Design review of an antibody Fv against a mycobacterial MFS transporter

The target was an MFS transporter from Mycobacterium sp., possibly a single domain of it: VRYQVPAESLHDFMEAMTAVRQSRLRTGGHSWRLYHSAGQPDTFLERFTVGSWTEFERQRTERWLEYDTYGIKKAISFTVDRDRMYEYFLALRIRR

The starting Fv, numbered sequentially along each chain, was: VH: QVQLVESGAEVKKPGSSVKVSCKASGGIFRNYGFSWVRQAPGQGPEWMGGILPFFKAAKYAPKFQGRVTITADDFAGTVYMELSSLRSEDTAMYYCAKGLDPEVWDDLDVWGKGTTVTVSS VL: QSVLTQPPSVSAAPGQKVTISCSGSSSNIGKNFVSWYQQLPGTAPKLLIYDDSKRASGIPDRFSGSKSGTSATLGITGLQTGDEADYYCGTLGGSGVVTLVFGGGTKLTVL

Predicted complex (target, then binder):
């Protein structure tokens, strides 16, 4: 997930992302990290891994509560990007 | 320029079911959350539930839990709402609407023009 | 019976200012963001304000939103006859499960 965060909002965004991390971990995510783009000072990347997409969809439906929605909205409230990109990737195994 | 178009008006008998479709065009379907909101004559809007197509995550208002099913077809760019065990109180305008973010069901910034469902004996 | 309480109607002359209140509880407005919708006669609702005070795209700055405690307020300045509509507040319902709730609505008349 990519976010566009103005410098004046960075502290508040980082604080709000604590709740977002907890929501991801509680709904099937693991290995959560937040990255700051080295080349684009207002761009942030949230990355987490899921075991299977089908199980992630199930947990995202069954375990997601109202406070999780508020947590996401709070983090988004510090961003300027309304057309947010959500992407998923399949892990590849690189051999020798 | 996202546009939402509901299926045509329907007249139904008590005890039957209705399935309304909502075709989304002019954007990337998986980038939005979608909701169904109804409005009885002379009354305010009432949220029935919604779906996040990216996550296939559907949520339902407690009043409609067990009677409503909301689904999405990503290839067709279409959201569906099926309401069962219809009663005269279900006579209303039914709107589909999209939210501002693919992870939430609210902040409904684009609405269809609505479709009427009339339940009469 | 709406969980969010709004006055049934308000009125003011063109060019004047009006406010519309939305009263809720610590479980809904008190801990969730408030949005506001305008519904012109015979049309679908239109988003005016989200995140308590942010204007939706294309909404003029004479529309404003604020929140204090368990109450939210929509302000409209420089009233125009085209502002005559029903206005609804919305927020998450506060029951723990994801539910969007709306106020009962306020009819604005421009005299």
């Amino acid at each position: 997930v990519r976010y566009q965060v103005p410098a004046e909002s960075l502290h508040d965004f980082m604080e709000a992302m604590t709740a977002v991390r907890q929501s991801r971990l509680r709904t099937g995510g693991h290995s959560w990290r937040l990255y700051h783009s080295a080349g684009q000072p207002d761009t942030f990347l949230e990355r987490f891994t899921v075991g299977s997409w089908t199980e992630f969809e199930r947990q995202r439906t069954e375990r997601w509560l109202e406070y999780d929605t508020y947590g996401i909205k709070k983090a988004i409230s510090f961003t300027v990007d309304r057309d947010r990109m959500y992407e998923y990737f399949l892990a590849l195994r690189i051999r020798r | 320029q996202v546009q939402l178009v509901e299926s045509g008006a329907e007249v139904k008998k008590p005890g039957s079911s209705v399935k309304v479709s909502c075709k989304a065009s002019g954007g990337i379907f998986r980038n939005y959350g979608f909701s169904w909101v109804r409005q009885a004559p002379g009354q305010g809007p009432e949220w029935m539930g919604g779906i996040l197509p990216f996550f296939k995550a559907a949520k339902y208002a407690p009043k409609f839990q067990g009677r409503v099913t909301i689904t999405a077809d990503d290839f067709a760019g279409t959201v569906y709402m099926e309401l069962s065990s219809l009663r005269s109180e279900d006579t209303a305008m039914y709107y589909c609407a999209k939210g501002l973010d693919p992870e939430v069901w609210d902040d409904l910034d684009v609405w269809g023009k609505g479709t009427t469902v009339t339940v009469s004996s | 019976q709406s969980v969010l309480t709004q006055p049934p109607s308000v009125s003011a002359a063109p060019g004047q200012k009006v406010t519309i209140s939305c009263s809720g509880s610590s479980s809904n407005i008190g801990k969730n963001f408030v949005s506001w919708y305008q519904q012109l006669p015979g049309t679908a609702p239109k988003l005016l304000i989200y995140d308590d005070s942010k204007r939706a795209s294309g909404i003029p700055d004479r529309f404003s939103g604020s929140k204090s405690g368990t109450s939210a307020t929509l302000g409209i300045t420089g009233l125009q006859t085209g502002d005559e509509a029903d206005y609804y507040c919305g927020t998450l319902g506060g029951s723990g499960v994801v539910t969007l709730v709306f106020g009962g609505g306020t009819k604005l008349t421009v005299l």

All structures and binding outcomes here were predicted, and none was measured.

The first variant combined heavy-chain Phe55Glu, Lys59Phe and Trp105Val. Phe55 had packed against target Phe56, Arg60 and Tyr86, Lys59 had hydrogen-bonded to the target backbone at Thr61 and Trp64, and Trp105 had rested on that same tryptophan. The variant ranked worse than the start. Heavy-chain Glu55 gained a salt bridge to target Arg60, but this probably could not repay the lost hydrogen bonds and aromatic packing.

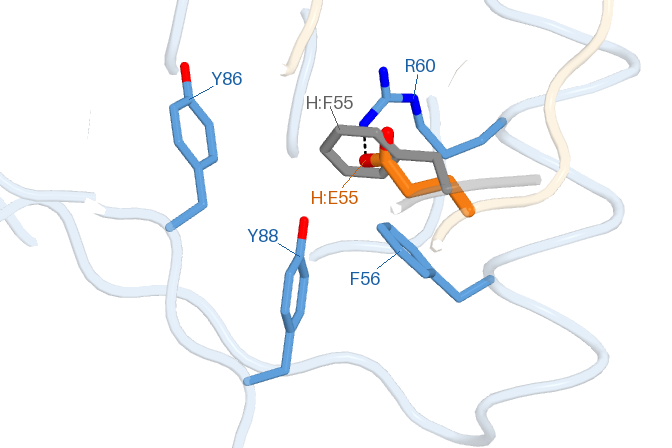
Heavy-chain Phe55Glu near target Phe56, Arg60 and Tyr86, with the old side chain gray, the new one orange and target residues blue. In every panel, a dashed line is a polar contact in that particular model; the text follows the consensus of the predictions, so the two can differ.

Heavy-chain Arg30Asp came with light-chain Leu92Asp and Thr99Ala. Leu92 had lain against target Glu66 and Thr69, while the other two only grazed the target. These replacements were expected to reduce affinity sharply. No reliable bound arrangement emerged, so repulsion between light-chain Asp92 and target Glu66 remained only a possible explanation.

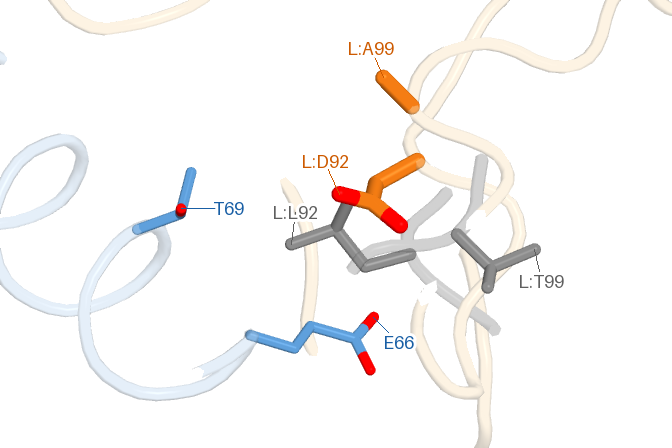
Light-chain Leu92Asp and Thr99Ala with target Glu66 and Thr69.

Another variant made heavy-chain Asn31Gly, Phe54Tyr and Phe55Lys. Asn31 had brushed target Arg84, and the two phenylalanines had covered target Trp53, Phe56, Arg60, Tyr86 and Tyr88. It ranked far worse. The complex could not be modelled with confidence, although a lysine would plausibly be ill suited to an aromatic patch that already held a positive charge.

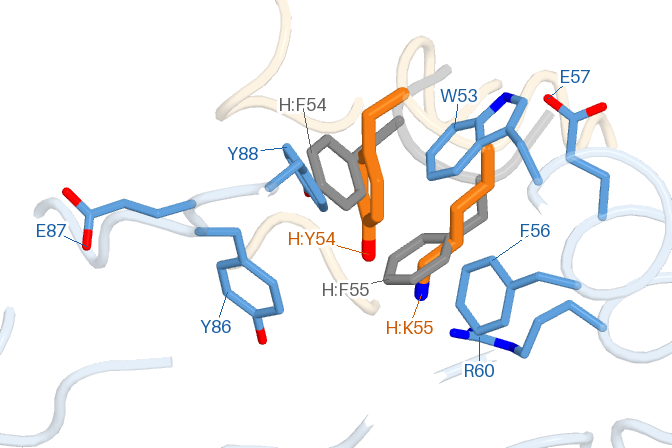
Heavy-chain Phe54Tyr and Phe55Lys with target Trp53, Phe56, Arg60, Tyr86 and Tyr88.

Heavy-chain Leu52Asn and Asp101Asn were tried with light-chain Ser27Thr. Of the three, only Asp101 had made firm contact, lying on target Ile76 and forming a salt bridge with target Arg84. The ranking was worse. Heavy-chain Asn101 kept the packing and hydrogen-bonded to target Tyr86, but a neutral amide could not preserve the charge pair, which may have been the cost.

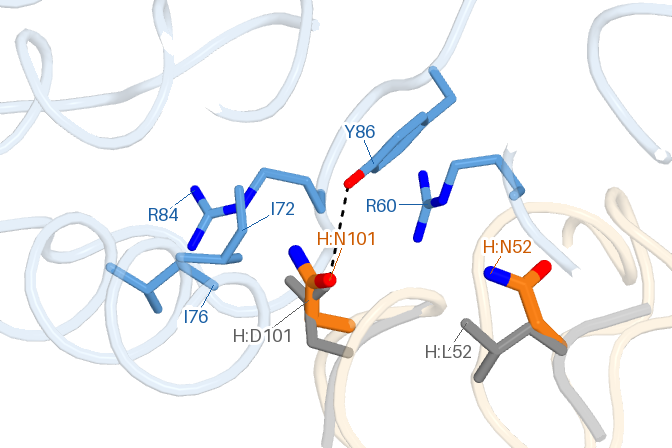
Heavy-chain Asp101Asn and Leu52Asn with target Arg60, Ile76, Arg84 and Tyr86.

Light-chain Asn32Arg, Phe33Leu and Tyr50Lys followed. Phe33 had spanned target Tyr70, Lys73 and Lys74, whereas Asn32 and the framework residue Tyr50 sat at the margins. Together they were expected to reduce affinity. Light-chain Arg32 hydrogen-bonded to target Tyr70 and light-chain Lys50 paired with target Asp81, but the leucine reached only target Lys73. Heavy-chain Lys59 also lost its bonds to the target backbone, and the losses apparently outweighed the new polar contacts.

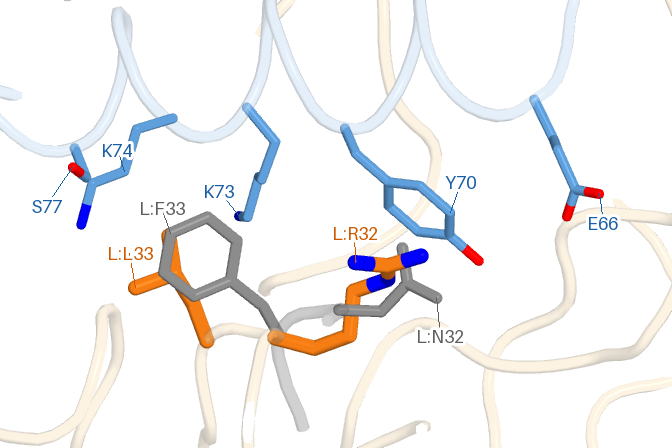
Light-chain Phe33Leu and Asn32Arg with target Tyr70, Lys73 and Lys74.

Heavy-chain Phe54Ile and Asp101Glu were combined with light-chain Val97Ile. Phe54, in CDR-H2, had touched target Trp53, Tyr86 and Tyr88, the aspartate had paired with target Arg84, and the valine had skimmed target Glu66. This variant ranked better than the start and became the current lead. Heavy-chain Ile54 retained target Trp53 and Tyr88, which heavy-chain Phe55 now reached too, and the glutamate kept the salt bridge. The smaller isoleucine may have let its neighbour settle differently, though no replacement was tested alone.

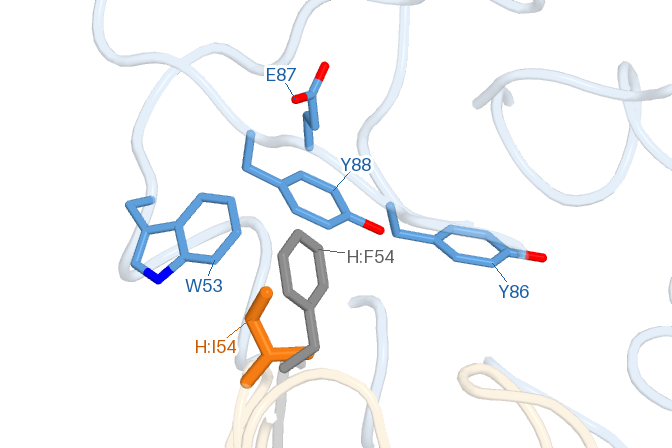
Heavy-chain Phe54Ile with target Trp53, Tyr86 and Tyr88.

The current lead then received heavy-chain Pro102Lys and light-chain Asp51Ser and Leu92Pro. Pro102, in CDR-H3, had rested on target Tyr86, the aspartate had grazed target Lys73 and Ser77, and the leucine had met target Glu66 and Thr69. The set was expected to enhance affinity and was carried forward. Heavy-chain Lys102 kept the tyrosine contact while adding a salt bridge to target Asp83 and a hydrogen bond to the backbone of target Arg84. Light-chain Pro92 still met target Glu66. The lysine's long stem and charged tip offered a plausible, unproven source of the gain.

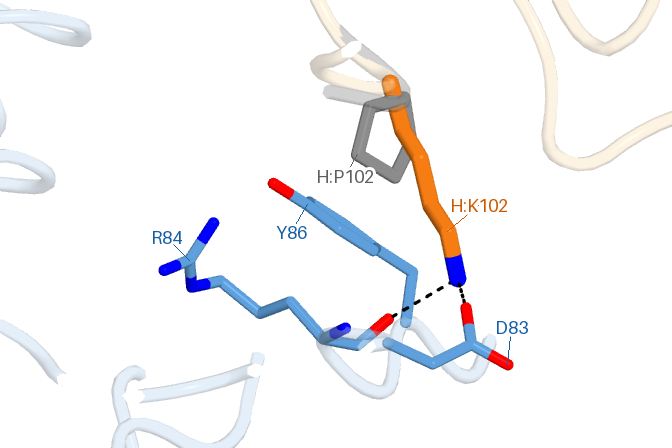
Heavy-chain Pro102Lys with target Asp83, Arg84 and Tyr86.

Light-chain Phe33Tyr, Ser57Thr and Ser95Leu altered the ring lying across target Tyr70, Lys73 and Lys74, along with two serines that scarcely reached the target. The ranking was essentially unchanged, and the current lead stayed. Light-chain Tyr33 covered the same residues, suggesting that the site accepted either ring.

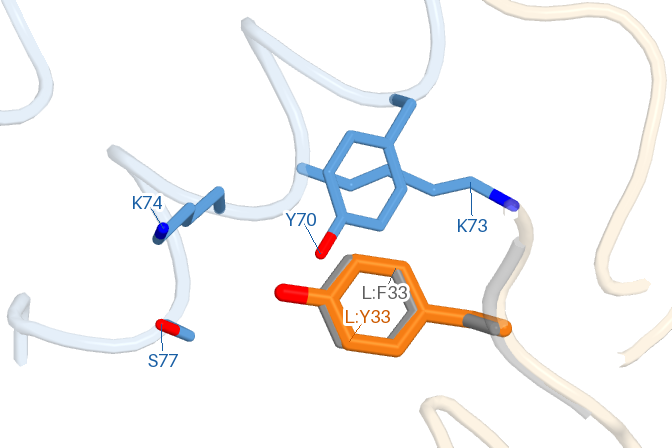
Light-chain Phe33Tyr with target Tyr70, Lys73 and Lys74.

Heavy-chain Leu52Tyr and Ala58Thr and light-chain Gly93Asn changed residues in glancing contact with target Arg60, Thr61 and Glu66, respectively. A large reduction in affinity was expected. None of the new side chains made firm contact, heavy-chain Glu103 lost its backbone hydrogen bond to target Arg60, and heavy-chain Trp105 left target Trp64. Added bulk or the loss of a flexible glycine may have disturbed the loops.

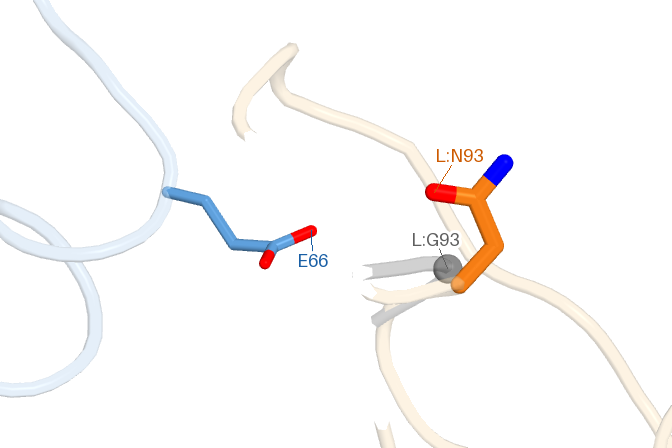
Light-chain Gly93Asn with target Glu66.

Heavy-chain Lys56Arg, Val104Phe and Trp105Tyr were made together. Lys56 had hardly touched target Glu57 and Thr61, the valine had packed against target Thr69, and the tryptophan against target Trp64. The variant ranked about level with the current lead and was not kept. The arginine formed a salt bridge with target Glu57, and the phenylalanine extended to target Ile72 and Lys73. However, heavy-chain Tyr105 held no steady contact and heavy-chain Glu103 lost bonds to target Arg24 and Tyr86, so gains and losses may have cancelled.

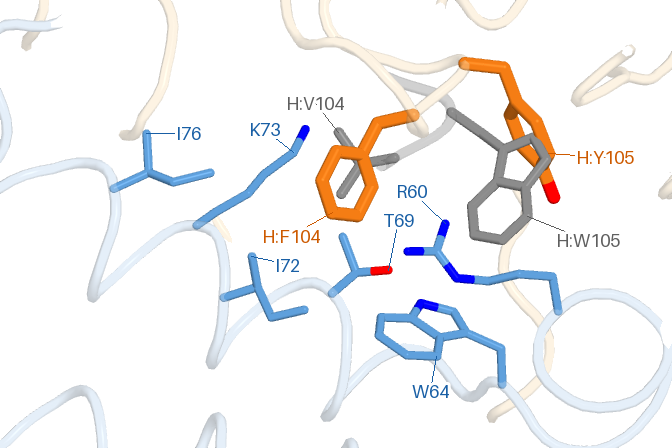
Heavy-chain Val104Phe and Trp105Tyr with target Trp64, Thr69, Ile72 and Lys73.

Heavy-chain Lys56Arg and Val104Phe were tried again, now with heavy-chain Ala58Thr. As before, the valine had sat on target Thr69, while the lysine and alanine made only passing contact around target Thr61. This combination ranked better and became the current lead. Heavy-chain Arg56 both packed and paired with target Glu57, and heavy-chain Phe104 lay among target Trp64, Thr69, Ile72 and Lys73, whose nonpolar parts suited a broad ring. The threonine made no steady contact. The different outcome from the previous variant could have reflected keeping heavy-chain Trp105, an indirect effect of the threonine, or both.

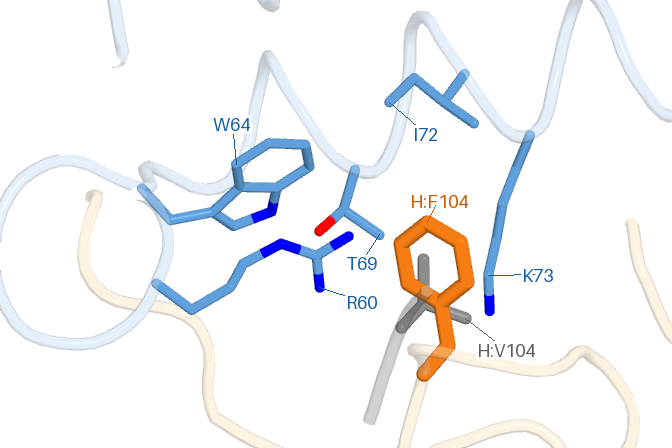
Heavy-chain Val104Phe with target Trp64, Thr69, Ile72 and Lys73.

Heavy-chain Arg56Leu was joined by light-chain Ser27Pro and Gly94Pro. The arginine had paired with target Glu57, and the glycine backbone had hydrogen-bonded to target Glu66, which the serine only brushed. The result ranked far worse. Both interactions disappeared, probably because leucine has no charge and proline has no backbone NH to donate. A new backbone bond from light-chain Ser95 to target Glu66 evidently did not compensate.

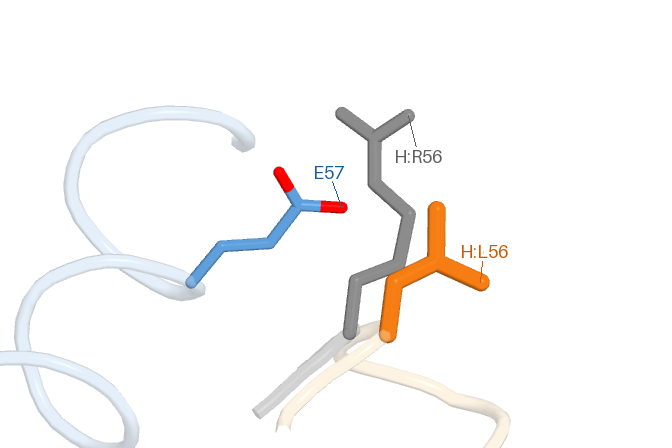
Heavy-chain Arg56Leu with target Glu57.

Heavy-chain Tyr32His and Leu52Tyr came with light-chain Lys31His. In the current lead the leucine packed against target Arg60, while the tyrosine and lysine skimmed target Asp83 and Tyr70, respectively. The replacements were expected to reduce affinity greatly. Heavy-chain Tyr52 hardly reached target Arg60, and heavy-chain Ile54 lost target Phe56. Both variants with this tyrosine had fared badly, hinting that the ring was too bulky, though neither isolated it.

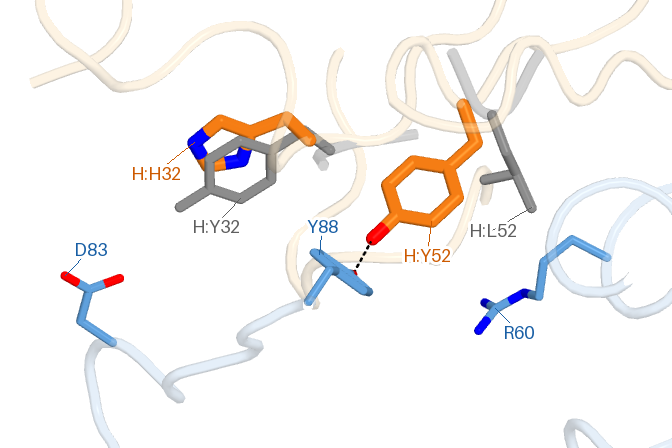
Heavy-chain Leu52Tyr and Tyr32His with target Arg60, Asp83 and Tyr88.

Heavy-chain Ile54Phe and Phe104Ala were paired with light-chain Asn32Lys. The isoleucine had touched target Trp53, Phe56 and Tyr88, the phenylalanine had spanned target Trp64, Thr69, Ile72 and Lys73, and the asparagine was peripheral. The variant ranked far worse. With no trustworthy model of the complex, contacts could not explain this, although alanine would presumably have left much of the ring's site empty.

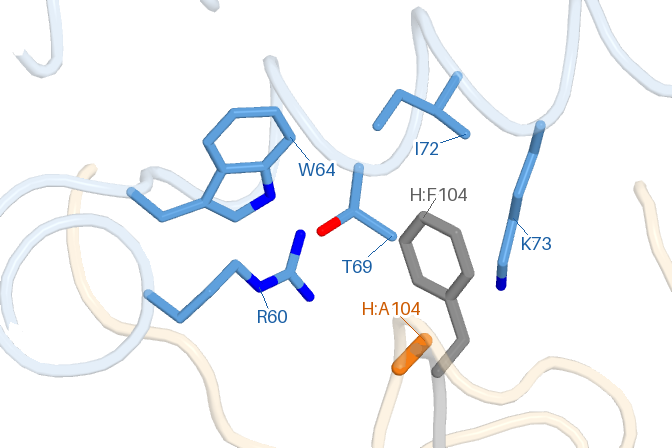
Heavy-chain Phe104Ala with target Trp64, Thr69, Ile72 and Lys73.

Heavy-chain Leu52Ile and Phe104Arg were combined with light-chain Phe33Leu. The leucine had leaned on target Arg60, and both rings had packed against target Lys73 and its neighbours. This set was expected to reduce affinity substantially. Heavy-chain Arg104 placed a positive charge beside target Lys73 and gave up the ring's other contacts, heavy-chain Ile52 made no steady contact, and light-chain Leu33 missed target Lys74. Repulsion and thinner packing probably both contributed.

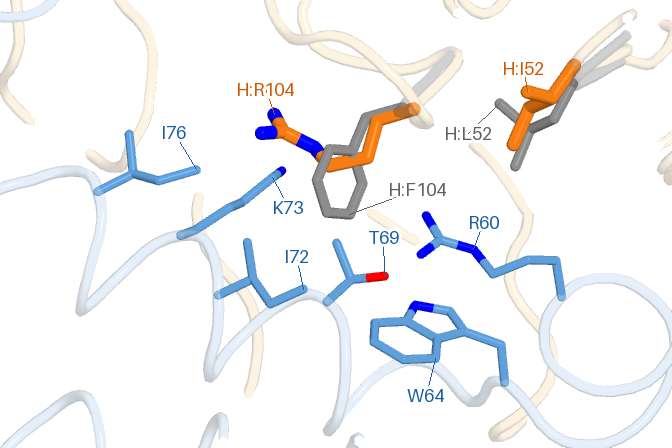
Heavy-chain Phe104Arg and Leu52Ile with target Arg60, Trp64, Thr69 and Lys73.

The best design overall carried heavy-chain Phe54Ile, Lys56Arg, Ala58Thr, Asp101Glu, Pro102Lys and Val104Phe, with light-chain Asp51Ser, Leu92Pro and Val97Ile. It ranked far better than the start, and its interface was predicted with confidence.

Its sequence was: VH: QVQLVESGAEVKKPGSSVKVSCKASGGIFRNYGFSWVRQAPGQGPEWMGGILPIFRATKYAPKFQGRVTITADDFAGTVYMELSSLRSEDTAMYYCAKGLEKEFWDDLDVWGKGTTVTVSS VL: QSVLTQPPSVSAAPGQKVTISCSGSSSNIGKNFVSWYQQLPGTAPKLLIYSDSKRASGIPDRFSGSKSGTSATLGITGLQTGDEADYYCGTPGGSGIVTLVFGGGTKLTVL

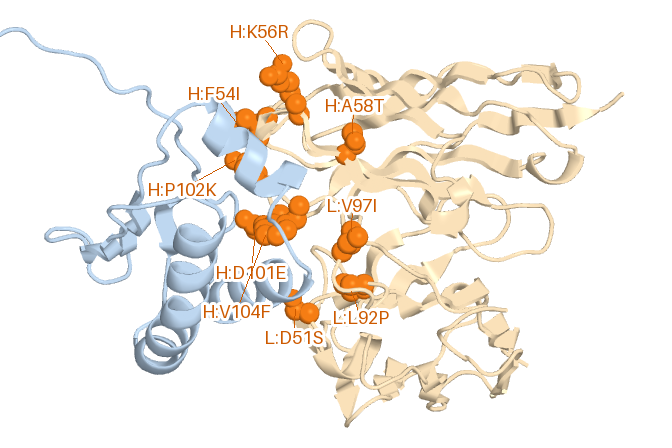
The whole final complex, with the target pale blue, the binder pale orange and side chains that differ from the start as orange spheres.

The predictions favored hydrophobic packing flanked by matched charges, though every lesson came from grouped replacements. In heavy-chain CDR-H2, they favored Leu52, Ile54 and Phe55 over target Trp53, Phe56, Arg60 and Tyr88, with arginine at 56 facing target Glu57 and lysine at 59 bonding to the target backbone. In heavy-chain CDR-H3, they favored an acid at 101 for target Arg84, lysine at 102 for target Asp83, and phenylalanine at 104 with tryptophan retained at 105. Heavy-chain Glu103 paired with target Arg60, and heavy-chain Asp106 and Asp107 with target Lys73, but these were never varied. On the light chain, the preference was for an aromatic ring at 33 and a CDR-L3 backbone free to hydrogen-bond to target Glu66.

The predictions disfavored variants with a charge at heavy-chain 55, tyrosine at heavy-chain 52, leucine at heavy-chain 56, or alanine or arginine at heavy-chain 104. The same held for variants carrying light-chain Leu33, Asp92, Asn93 or Pro94.